# Fitting a nanobody to an MPN domain

A cysteine sits on one strand of our target, an MPN domain-containing protein from Planctomycetia, in a site that mixes hydrophobic and charged side chains. What does such a surface ask of a nanobody?

Target: MITDGLQEEFHVVTLDTKHRMIGSHQITVGTLDASLVHPREVFRRAIRDASSCILLAHNHPSGDHAPSREDIEVTDRLTKAGQVVGINVLDHIVVAREGCVSIREYV

Starting nanobody: QVQLVESGGGSVQAGGSLRLSCAASGSISNFFAVGWFRQAPGKEREGVAALLPFINNAYYANSVKGRFTVSLDNAKNTVYLQMNSLKPEDTALYYCAATHVYPLRLLRPESYDYWGQGTQVTVSA

Co-folded model of the target and the binder:
Amino acid sequence: MITDGLQEEFHVVTLDTKHRMIGSHQITVGTLDASLVHPREVFRRAIRDASSCILLAHNHPSGDHAPSREDIEVTDRLTKAGQVVGINVLDHIVVAREGCVSIREYV
Amino acid sequence: QVQLVESGGGSVQAGGSLRLSCAASGSISNFFAVGWFRQAPGKEREGVAALLPFINNAYYANSVKGRFTVSLDNAKNTVYLQMNSLKPEDTALYYCAATHVYPLRLLRPESYDYWGQGTQVTVSA
């Protein structure tokens, strides 16, 4: 479970064809960096779970849930990789103390 | 088999507060999302907030941000909607809804499979 903790955590939630959760996997801990959230690590987990699609989720320790430029760039990069792999990225949820934001619905 | 029962509705003057409850027959944590919706007479049902149990956090409609808060009590298997600074335009029949799948749109009624009967909230000027 992603929490509004002291460090940023980036997770991939794997989903079946009906969008039910198969699993949740922590990819990174620490400041979110697009180069550290590598498509091969994300999609290795997604393929192992036999996923149809995935969700991305991470927290902002500062409590600000507005998506950063890096959040949007990571989402775009993984979405493009997913299109090639055949495992769509459905959404990216940014979690903060006071609520969360869906990047798909934000943009 | 899934049953959702809302309670806590009533009448209040503008500026007041109410807390709605949504009790589920099954474990709330088994749902991907639990939403609060409302419908005023002559209007379409609209989303108010969506709780995502797996992150224990919620997405809010812009019209209620800062005034409404969703919380989950796992021990009581109940989701709450705390409504503060109520306005006459908040008057509506309030519904709890749930789904086992990730909603394509967090605040769209079409994304939710199970529905309660509703509880009336009336806010007088």
């Amino acid at each position: 479970m992603i929490t509004d903790g002291l460090q940023e955590e980036f997770h991939v939630v794997t989903l079946d064809t009906k969008h039910r959760m198969i699993g949740s996997h922590q990819i990174t801990v620490g400041t979110l960096d697009a180069s550290l959230v590598h498509p091969r690590e994300v999609f290795r987990r997604a393929i192992r779970d036999a996923s149809s699609c995935i969700l991305l989720a991470h927290n902002h320790p500062s409590g600000d849930h507005a998506p950063s430029r890096e959040d949007i760039e990571v989402t775009d990069r993984l979405t493009k990789a997913g299109q090639v792999v055949g495992i769509n990225v459905l959404d990216h949820i940014v979690v903060a103390r006071e609520g969360c934001v869906s990047i798909r619905e934000y943009v | 088999q899934v049953q959702l029962v809302e309670s806590g509705g009533g009448s209040v003057q503008a500026g007041g507060s109410l807390r709605l409850s949504c009790a589920a027959s099954g474990s709330i944590s088994n749902f991907f999302a639990v939403g609060w919706f409302r419908q005023a007479p002559g209007k379409e049902r609209e989303g108010v907030a969506a709780l995502l149990p797996f992150i224990n956090n919620a997405y809010y409609a812009n019209s209620v941000k800062g005034r409404f808060t969703v919380s989950l009590d796992n021990a009581k298997n109940t989701v709450y909607l705390q409504m503060n600074s109520l306005k006459p335009e908040d008057t509506a029949l309030y519904y709890c809804a749930a789904t086992h799948v990730y909603p394509l749109r967090l605040l769209r009624p079409e994304s939710y499979d199970y529905w309660g009967q509703g509880t009336q909230v009336t806010v007088s000027a």

Every structure and binding outcome here is computed, not measured. Numbering runs sequentially along each chain, without an antibody scheme. Mutations are always in the binder, and each design is made from and compared with the best so far, called the template.

## Design 1

Q: Binder Y102, in CDR3, lies against target L55 and D91, hydrogen-bonding to D91 and, backbone to backbone, H19. Does Y to K at position 102 favour binding or disfavour it?

A: Strongly disfavours it, by prediction. No reliable pose emerges. Lysine probably cannot replace the ring's broad packing surface.

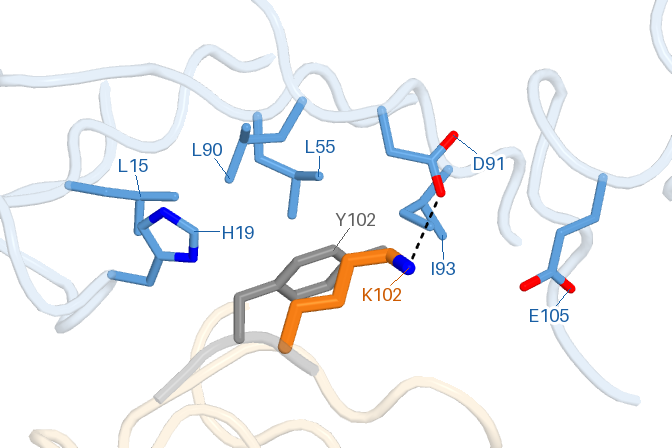
Y (gray) to K (orange) at position 102, with target residues including H19, L55 and D91 in blue. The close-ups each come from a single predicted structure, whose polar contacts are dashed; the discussion ignores those that don't recur across predictions.

## Design 2

Q: Take I to M at position 55, Y to F at 102, R to E at 105 and L to F at 106. The originals meet target V95 and C100; H19, L55 and D91; R104; and E105, respectively. Is this deleterious?

A: No, it is predicted to be neutral, and the template stays. Methionine reaches target A57, H58 and N59, while binder F102 loses tyrosine's hydrogen bonds. Gains and losses may cancel.

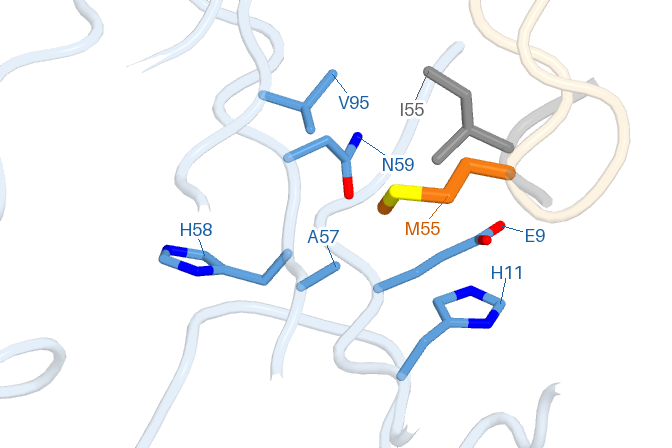
I to M at position 55, overlaid in the new pose, near target A57, H58 and N59.

## Design 3

Q: Binder N57 hydrogen-bonds to the target backbone at A96, G99 and C100. Mutating N to R at position 57, with Y to F at 102, L to P at 104 and L to I at 106, would impair recognition. True?

A: True, predicted recognition suffers greatly. Without a dependable pose, contacts cannot tell us which mutation matters.

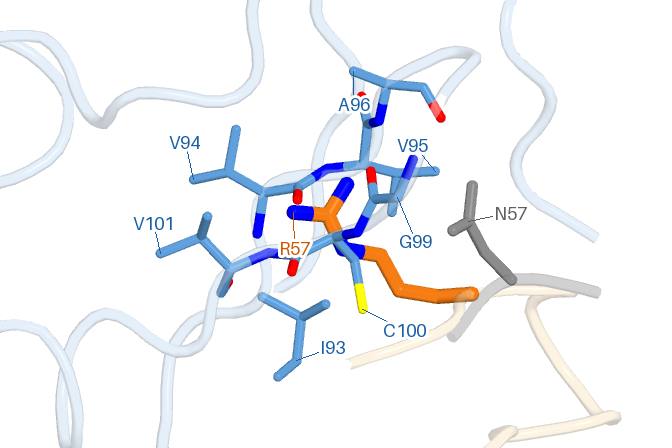
N to R at position 57, laid onto the template's pose, near target A96, G99 and C100.

## Design 4

Q: Binder A58, in CDR2, shares a backbone hydrogen bond with target C100. Is A to N at position 58 likely to strengthen binding?

A: No, it is predicted to weaken it. The bond disappears, and asparagine only grazes target R97. Alanine may let the two backbones fit together better.

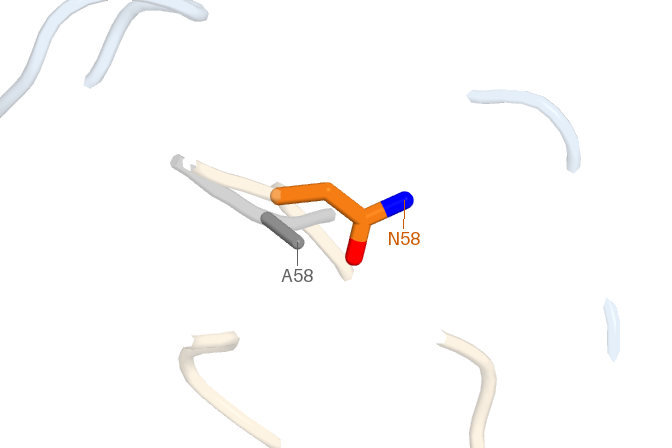
A to N at position 58, overlaid in the new pose.

## Design 5

Q: Consider binder N57 again, with its hydrogen bonds to the target backbone. Does N to I at position 57 favour binding or disfavour it?

A: Disfavours it, in the model. Isoleucine rests on target N59 and V95, but has no amide, and the lost hydrogen bonds probably matter in this template.

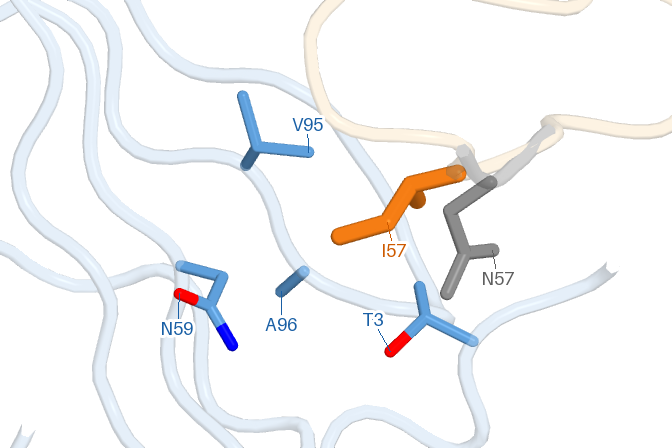
N to I at position 57, overlaid in the new pose, near target N59 and V95.

## Design 6

Q: Binder L106, in CDR3, touches target E105 and forms a backbone hydrogen bond there. Is L to K at position 106 deleterious?

A: No, it is predicted to be advantageous, and this becomes the template. Lysine forms a salt bridge with target D91, the likely benefit in this pose.

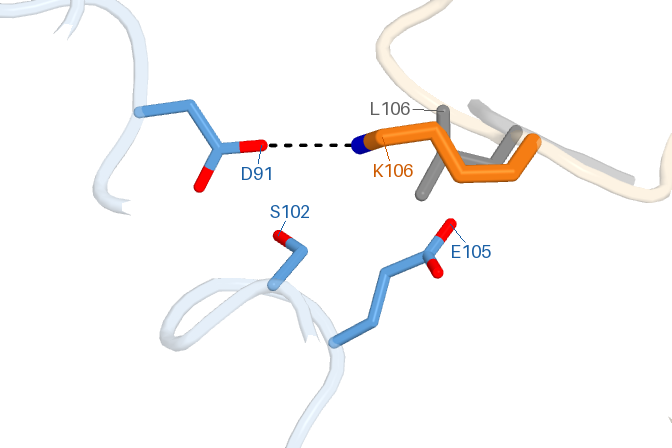
L to K at position 106, near target D91, S102 and E105.

## Design 7

Q: Binder F32, in CDR1, covers target L15, R20, M21 and L55. Mutating F to E at position 32, with A to G at 58, Y to R at 59 and L to Q at 104, would impair recognition. True?

A: True, and severely, by prediction. No convincing pose remains. Replacing several packing groups with polar ones may be responsible.

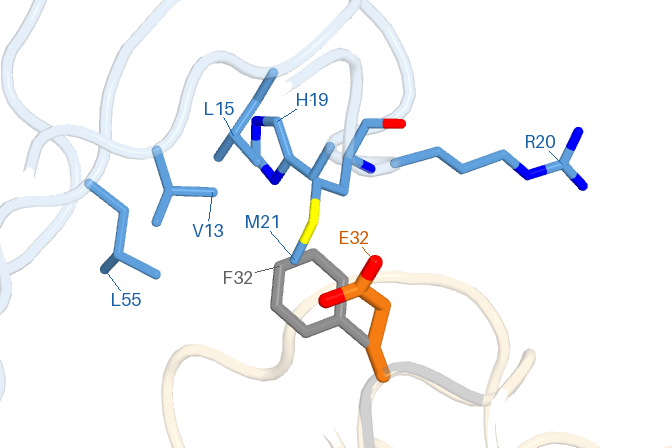
F to E at position 32, laid onto the template's pose, near target L15, M21 and L55.

## Design 8

Q: Take I to M at position 55, N to R at 57, H to D at 100 and V to T at 101. The first two originals contact target V95 and C100; the others brush H19 and R20. Is stronger binding likely?

A: No, weaker binding is expected. Arginine gains a salt bridge to target D4, but binder A58 loses its backbone bond, which perhaps costs more.

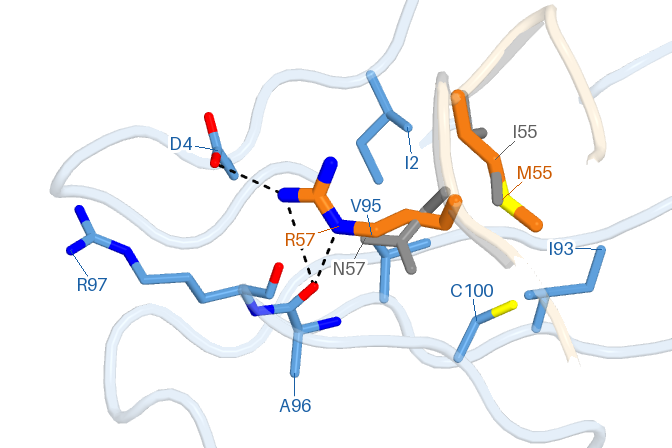
N to R at position 57 and I to M at 55, near target D4, I93 and V95.

## Design 9

Q: Now take only I to M at position 55, beside target V95 and C100, and V to T at 101, near target H19. Does this pair favour binding or disfavour it?

A: Disfavours it, as modelled. Methionine moves to target L55 and I93, and binder N57 and A58 lose their hydrogen bonds to target C100, a plausible cause.

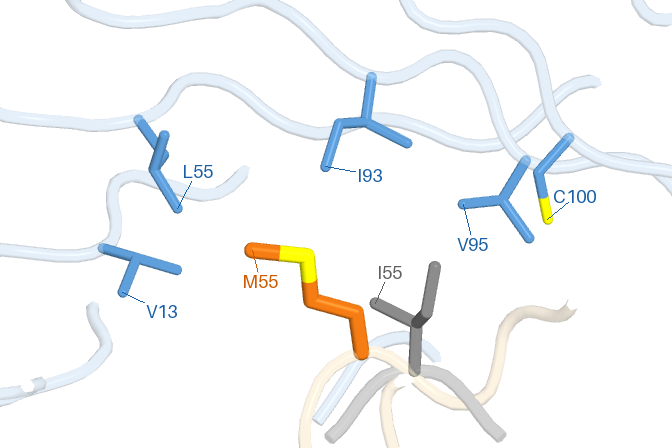
I to M at position 55, near target L55, I93 and C100.

## Design 10

Q: Consider F to T at position 54, I to L at 55, A to L at 58 and K to Y at 106. The originals engage target V13, M21, V95, C100 and D91. Is this deleterious?

A: Yes, the predicted loss is large. Threonine keeps only target M21, the other replacements make glancing contact, and the salt bridge goes. The damage is probably shared.

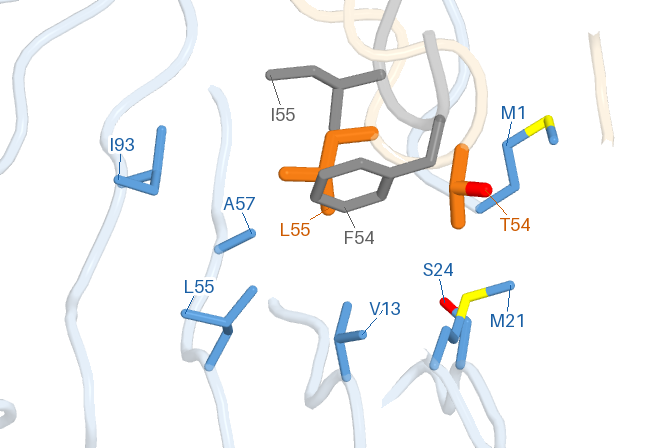
I to L at position 55 and F to T at 54, near target V13, M21 and A57.

## Design 11

Q: Binder N57 still bonds to the backbone of target A96, G99 and C100. Mutating N to Q at position 57 would impair recognition. True?

A: True, predicted recognition falls sharply. Glutamine touches target V95 and C100, but those hydrogen bonds vanish, along with binder A58's. One extra methylene apparently misplaces the amide in this pose.

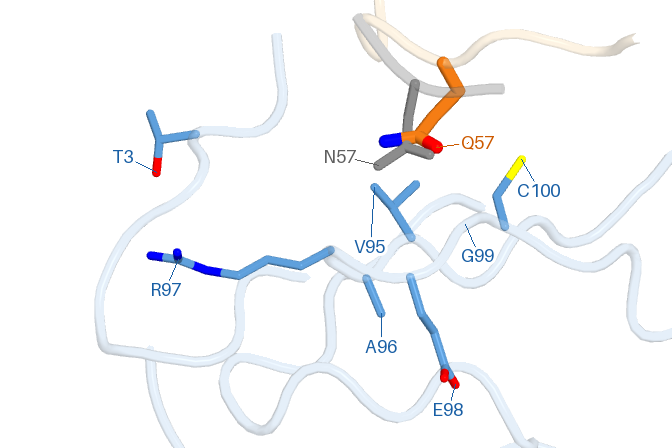
N to Q at position 57, near target V95, A96 and C100.

## Design 12

Q: Combine I to M at position 55, N to Q at 57, V to T at 101 and K to L at 106. The originals' partners include target V95, C100 and D91. Is stronger binding likely?

A: No, much weaker binding is predicted. The nanobody shifts, bringing methionine to target H11, H58 and N59. Losing the salt bridge and much of binder F32's packing may outweigh that.

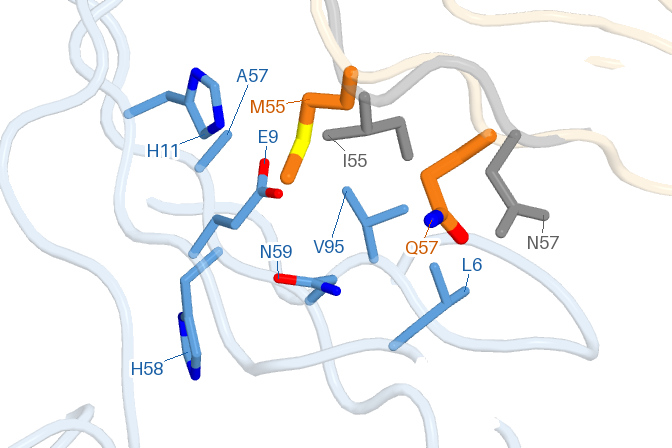
I to M at position 55 and N to Q at 57, overlaid in the new pose, near target H11 and V95.

## Design 13

Q: Again take I to M at position 55, N to Q at 57 and V to T at 101, now with P to T at 103, where proline has no stable target contact. Does this favour binding or disfavour it?

A: Favours it, by prediction, and all four enter the template. The nanobody repositions: methionine meets target H11, A57, H58 and V95, binder F54 gains target S24 and A57, and binder Y59 hydrogen-bonds to target A96's backbone.

Design 12 differs only at positions 103 and 106. Binder T103 makes no lasting contact, so altered loop flexibility or the retained lysine may matter; the contacts do not settle it.

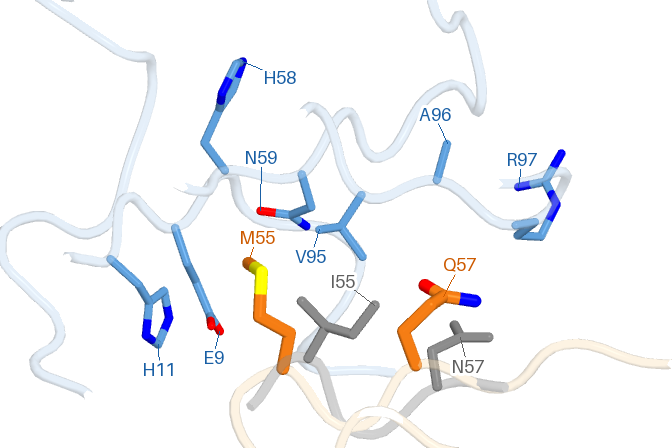
I to M at position 55 and N to Q at 57, overlaid in the new pose, near target H11, H58 and V95.

## Design 14

Q: Binder Q57 touches target V95, while binder H100 rests on target R20 and pairs backbones with M21. Is Q to L at position 57 with H to W at 100 deleterious?

A: Yes, markedly so in the prediction. Those contacts all persist, leaving the decline unexplained.

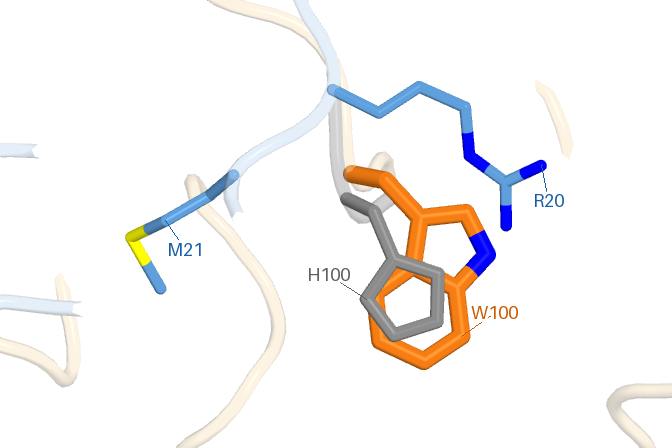
H to W at position 100, near target R20 and M21.

## Design 15

Q: Take N to R at position 30, F to V at 31, F to L at 54 and Y to V at 59. The first two originals skim target M21; the others cover the target's H11 and A96 regions, respectively. Recognition would suffer. True?

A: True, the computed decline is steep. Leucine leaves target H11, V13 and A57, and binder V59 finds no steady partner. The missing rings at 54 and 59 are plausible causes, though neither is isolated.

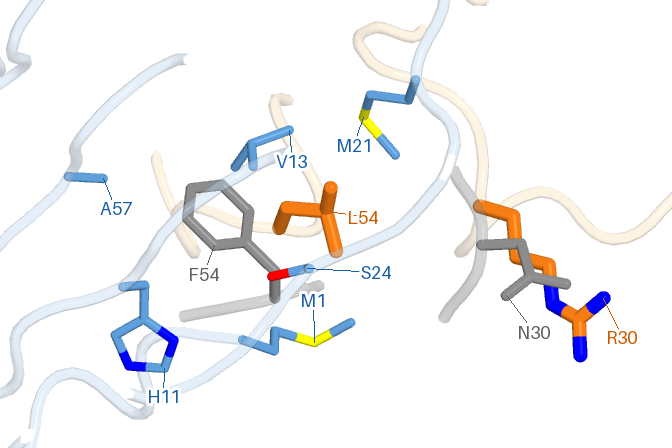
F to L at position 54 and N to R at 30, near target H11, M21 and S24.

## Design 16

Q: Binder H100 engages target R20 and M21, and binder K106 now leans on target C100. Is H to L at position 100 with K to L at 106 likely to strengthen binding?

A: Yes, stronger binding is predicted, and both join the template. Binder L100 preserves histidine's contacts, L106 scarcely reaches the target, and L52 gains target V95. Lysine's salt bridge is already absent, perhaps making it dispensable, but neither mutation earns sole credit.

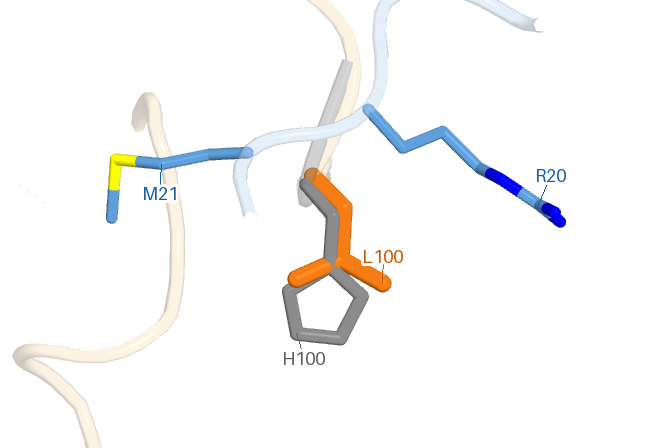
H to L at position 100, near target R20 and M21.

## Design 17

Q: Binder Y59 hydrogen-bonds to target A96, and binder L104 contacts target C100 and S102. Does Y to F at position 59 with L to I at 104 favour binding or disfavour it?

A: Neither, the prediction suggests, so the template stays. Phenylalanine loses the bond but covers target V95, G99 and C100; isoleucine keeps C100. The ring may matter more than its hydroxyl.

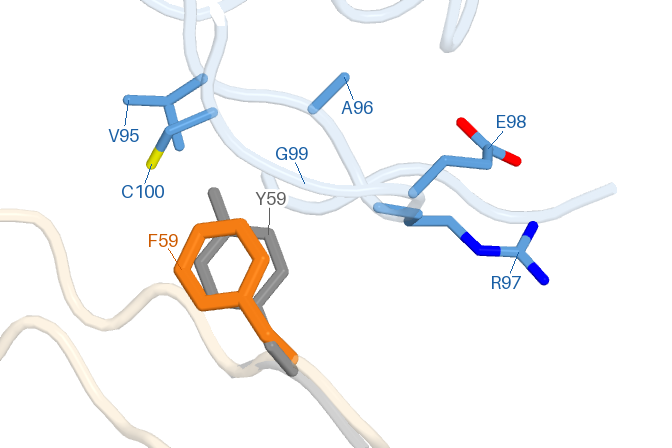
Y to F at position 59, near target A96, G99 and C100.

## Design 18

Q: Binder N56 grazes target T3, while binder Y102 lies against target L55, L90, D91 and I93. Is N to G at position 56 with Y to R at 102 deleterious?

A: Yes, heavily, as modelled. Arginine forms a salt bridge with target D91 but loses L90 and the H19 backbone bond. As in design 1, charge seems a poor substitute for the ring, although glycine may contribute.

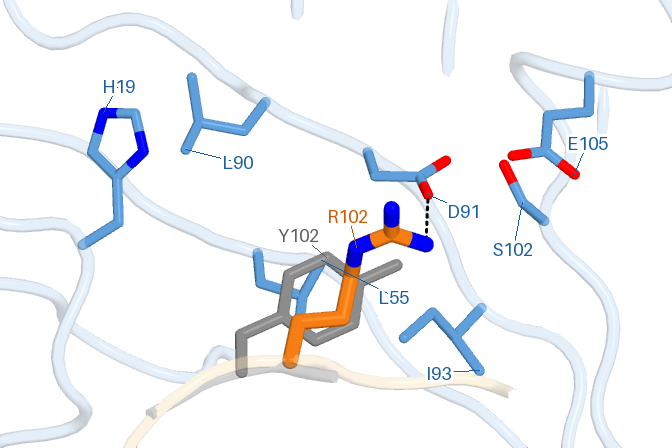
Y to R at position 102, near target H19, L90 and D91.

## What the target asks of a binder

Design 16 is the best overall, predicted to be far better than the start. It carries M55, Q57, L100, T101 and T103, with position 106 back to leucine.

Final nanobody: QVQLVESGGGSVQAGGSLRLSCAASGSISNFFAVGWFRQAPGKEREGVAALLPFMNQAYYANSVKGRFTVSLDNAKNTVYLQMNSLKPEDTALYYCAATLTYTLRLLRPESYDYWGQGTQVTVSA

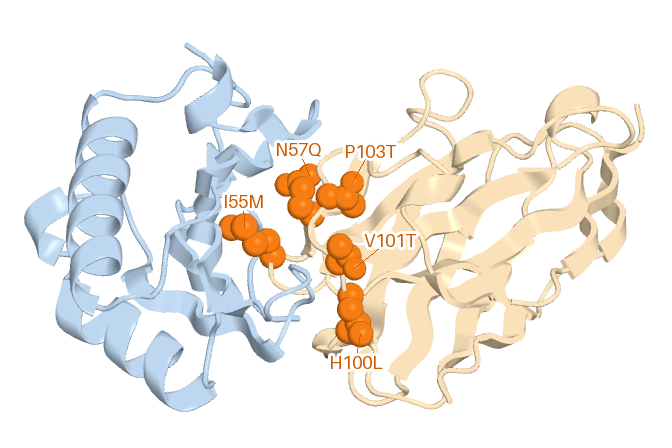
The final complex, with the target pale blue, the binder pale orange and side chains differing from the start as orange spheres.

The predictions favour aromatic binder side chains: F32 against target M21 and L55, F54 against target H11 and V13, a ring at 59 against target G99 and C100, and Y102 packing and hydrogen-bonding at target D91. Binder L52, M55, L100 and L104 add hydrophobic contact, while the CDR3 backbone pairs with target H19 and M21.

Other preferences depend on the pose. The starting arrangement favours binder N57 and A58 along the target backbone and lysine at 106. The shifted one accommodates M55 and Q57, but they succeed only in combination with other mutations.

The predictions argue against a positive charge at binder position 102, against replacing several packing residues with smaller or polar ones, and against counting on a new salt bridge to repay lost backbone hydrogen bonds.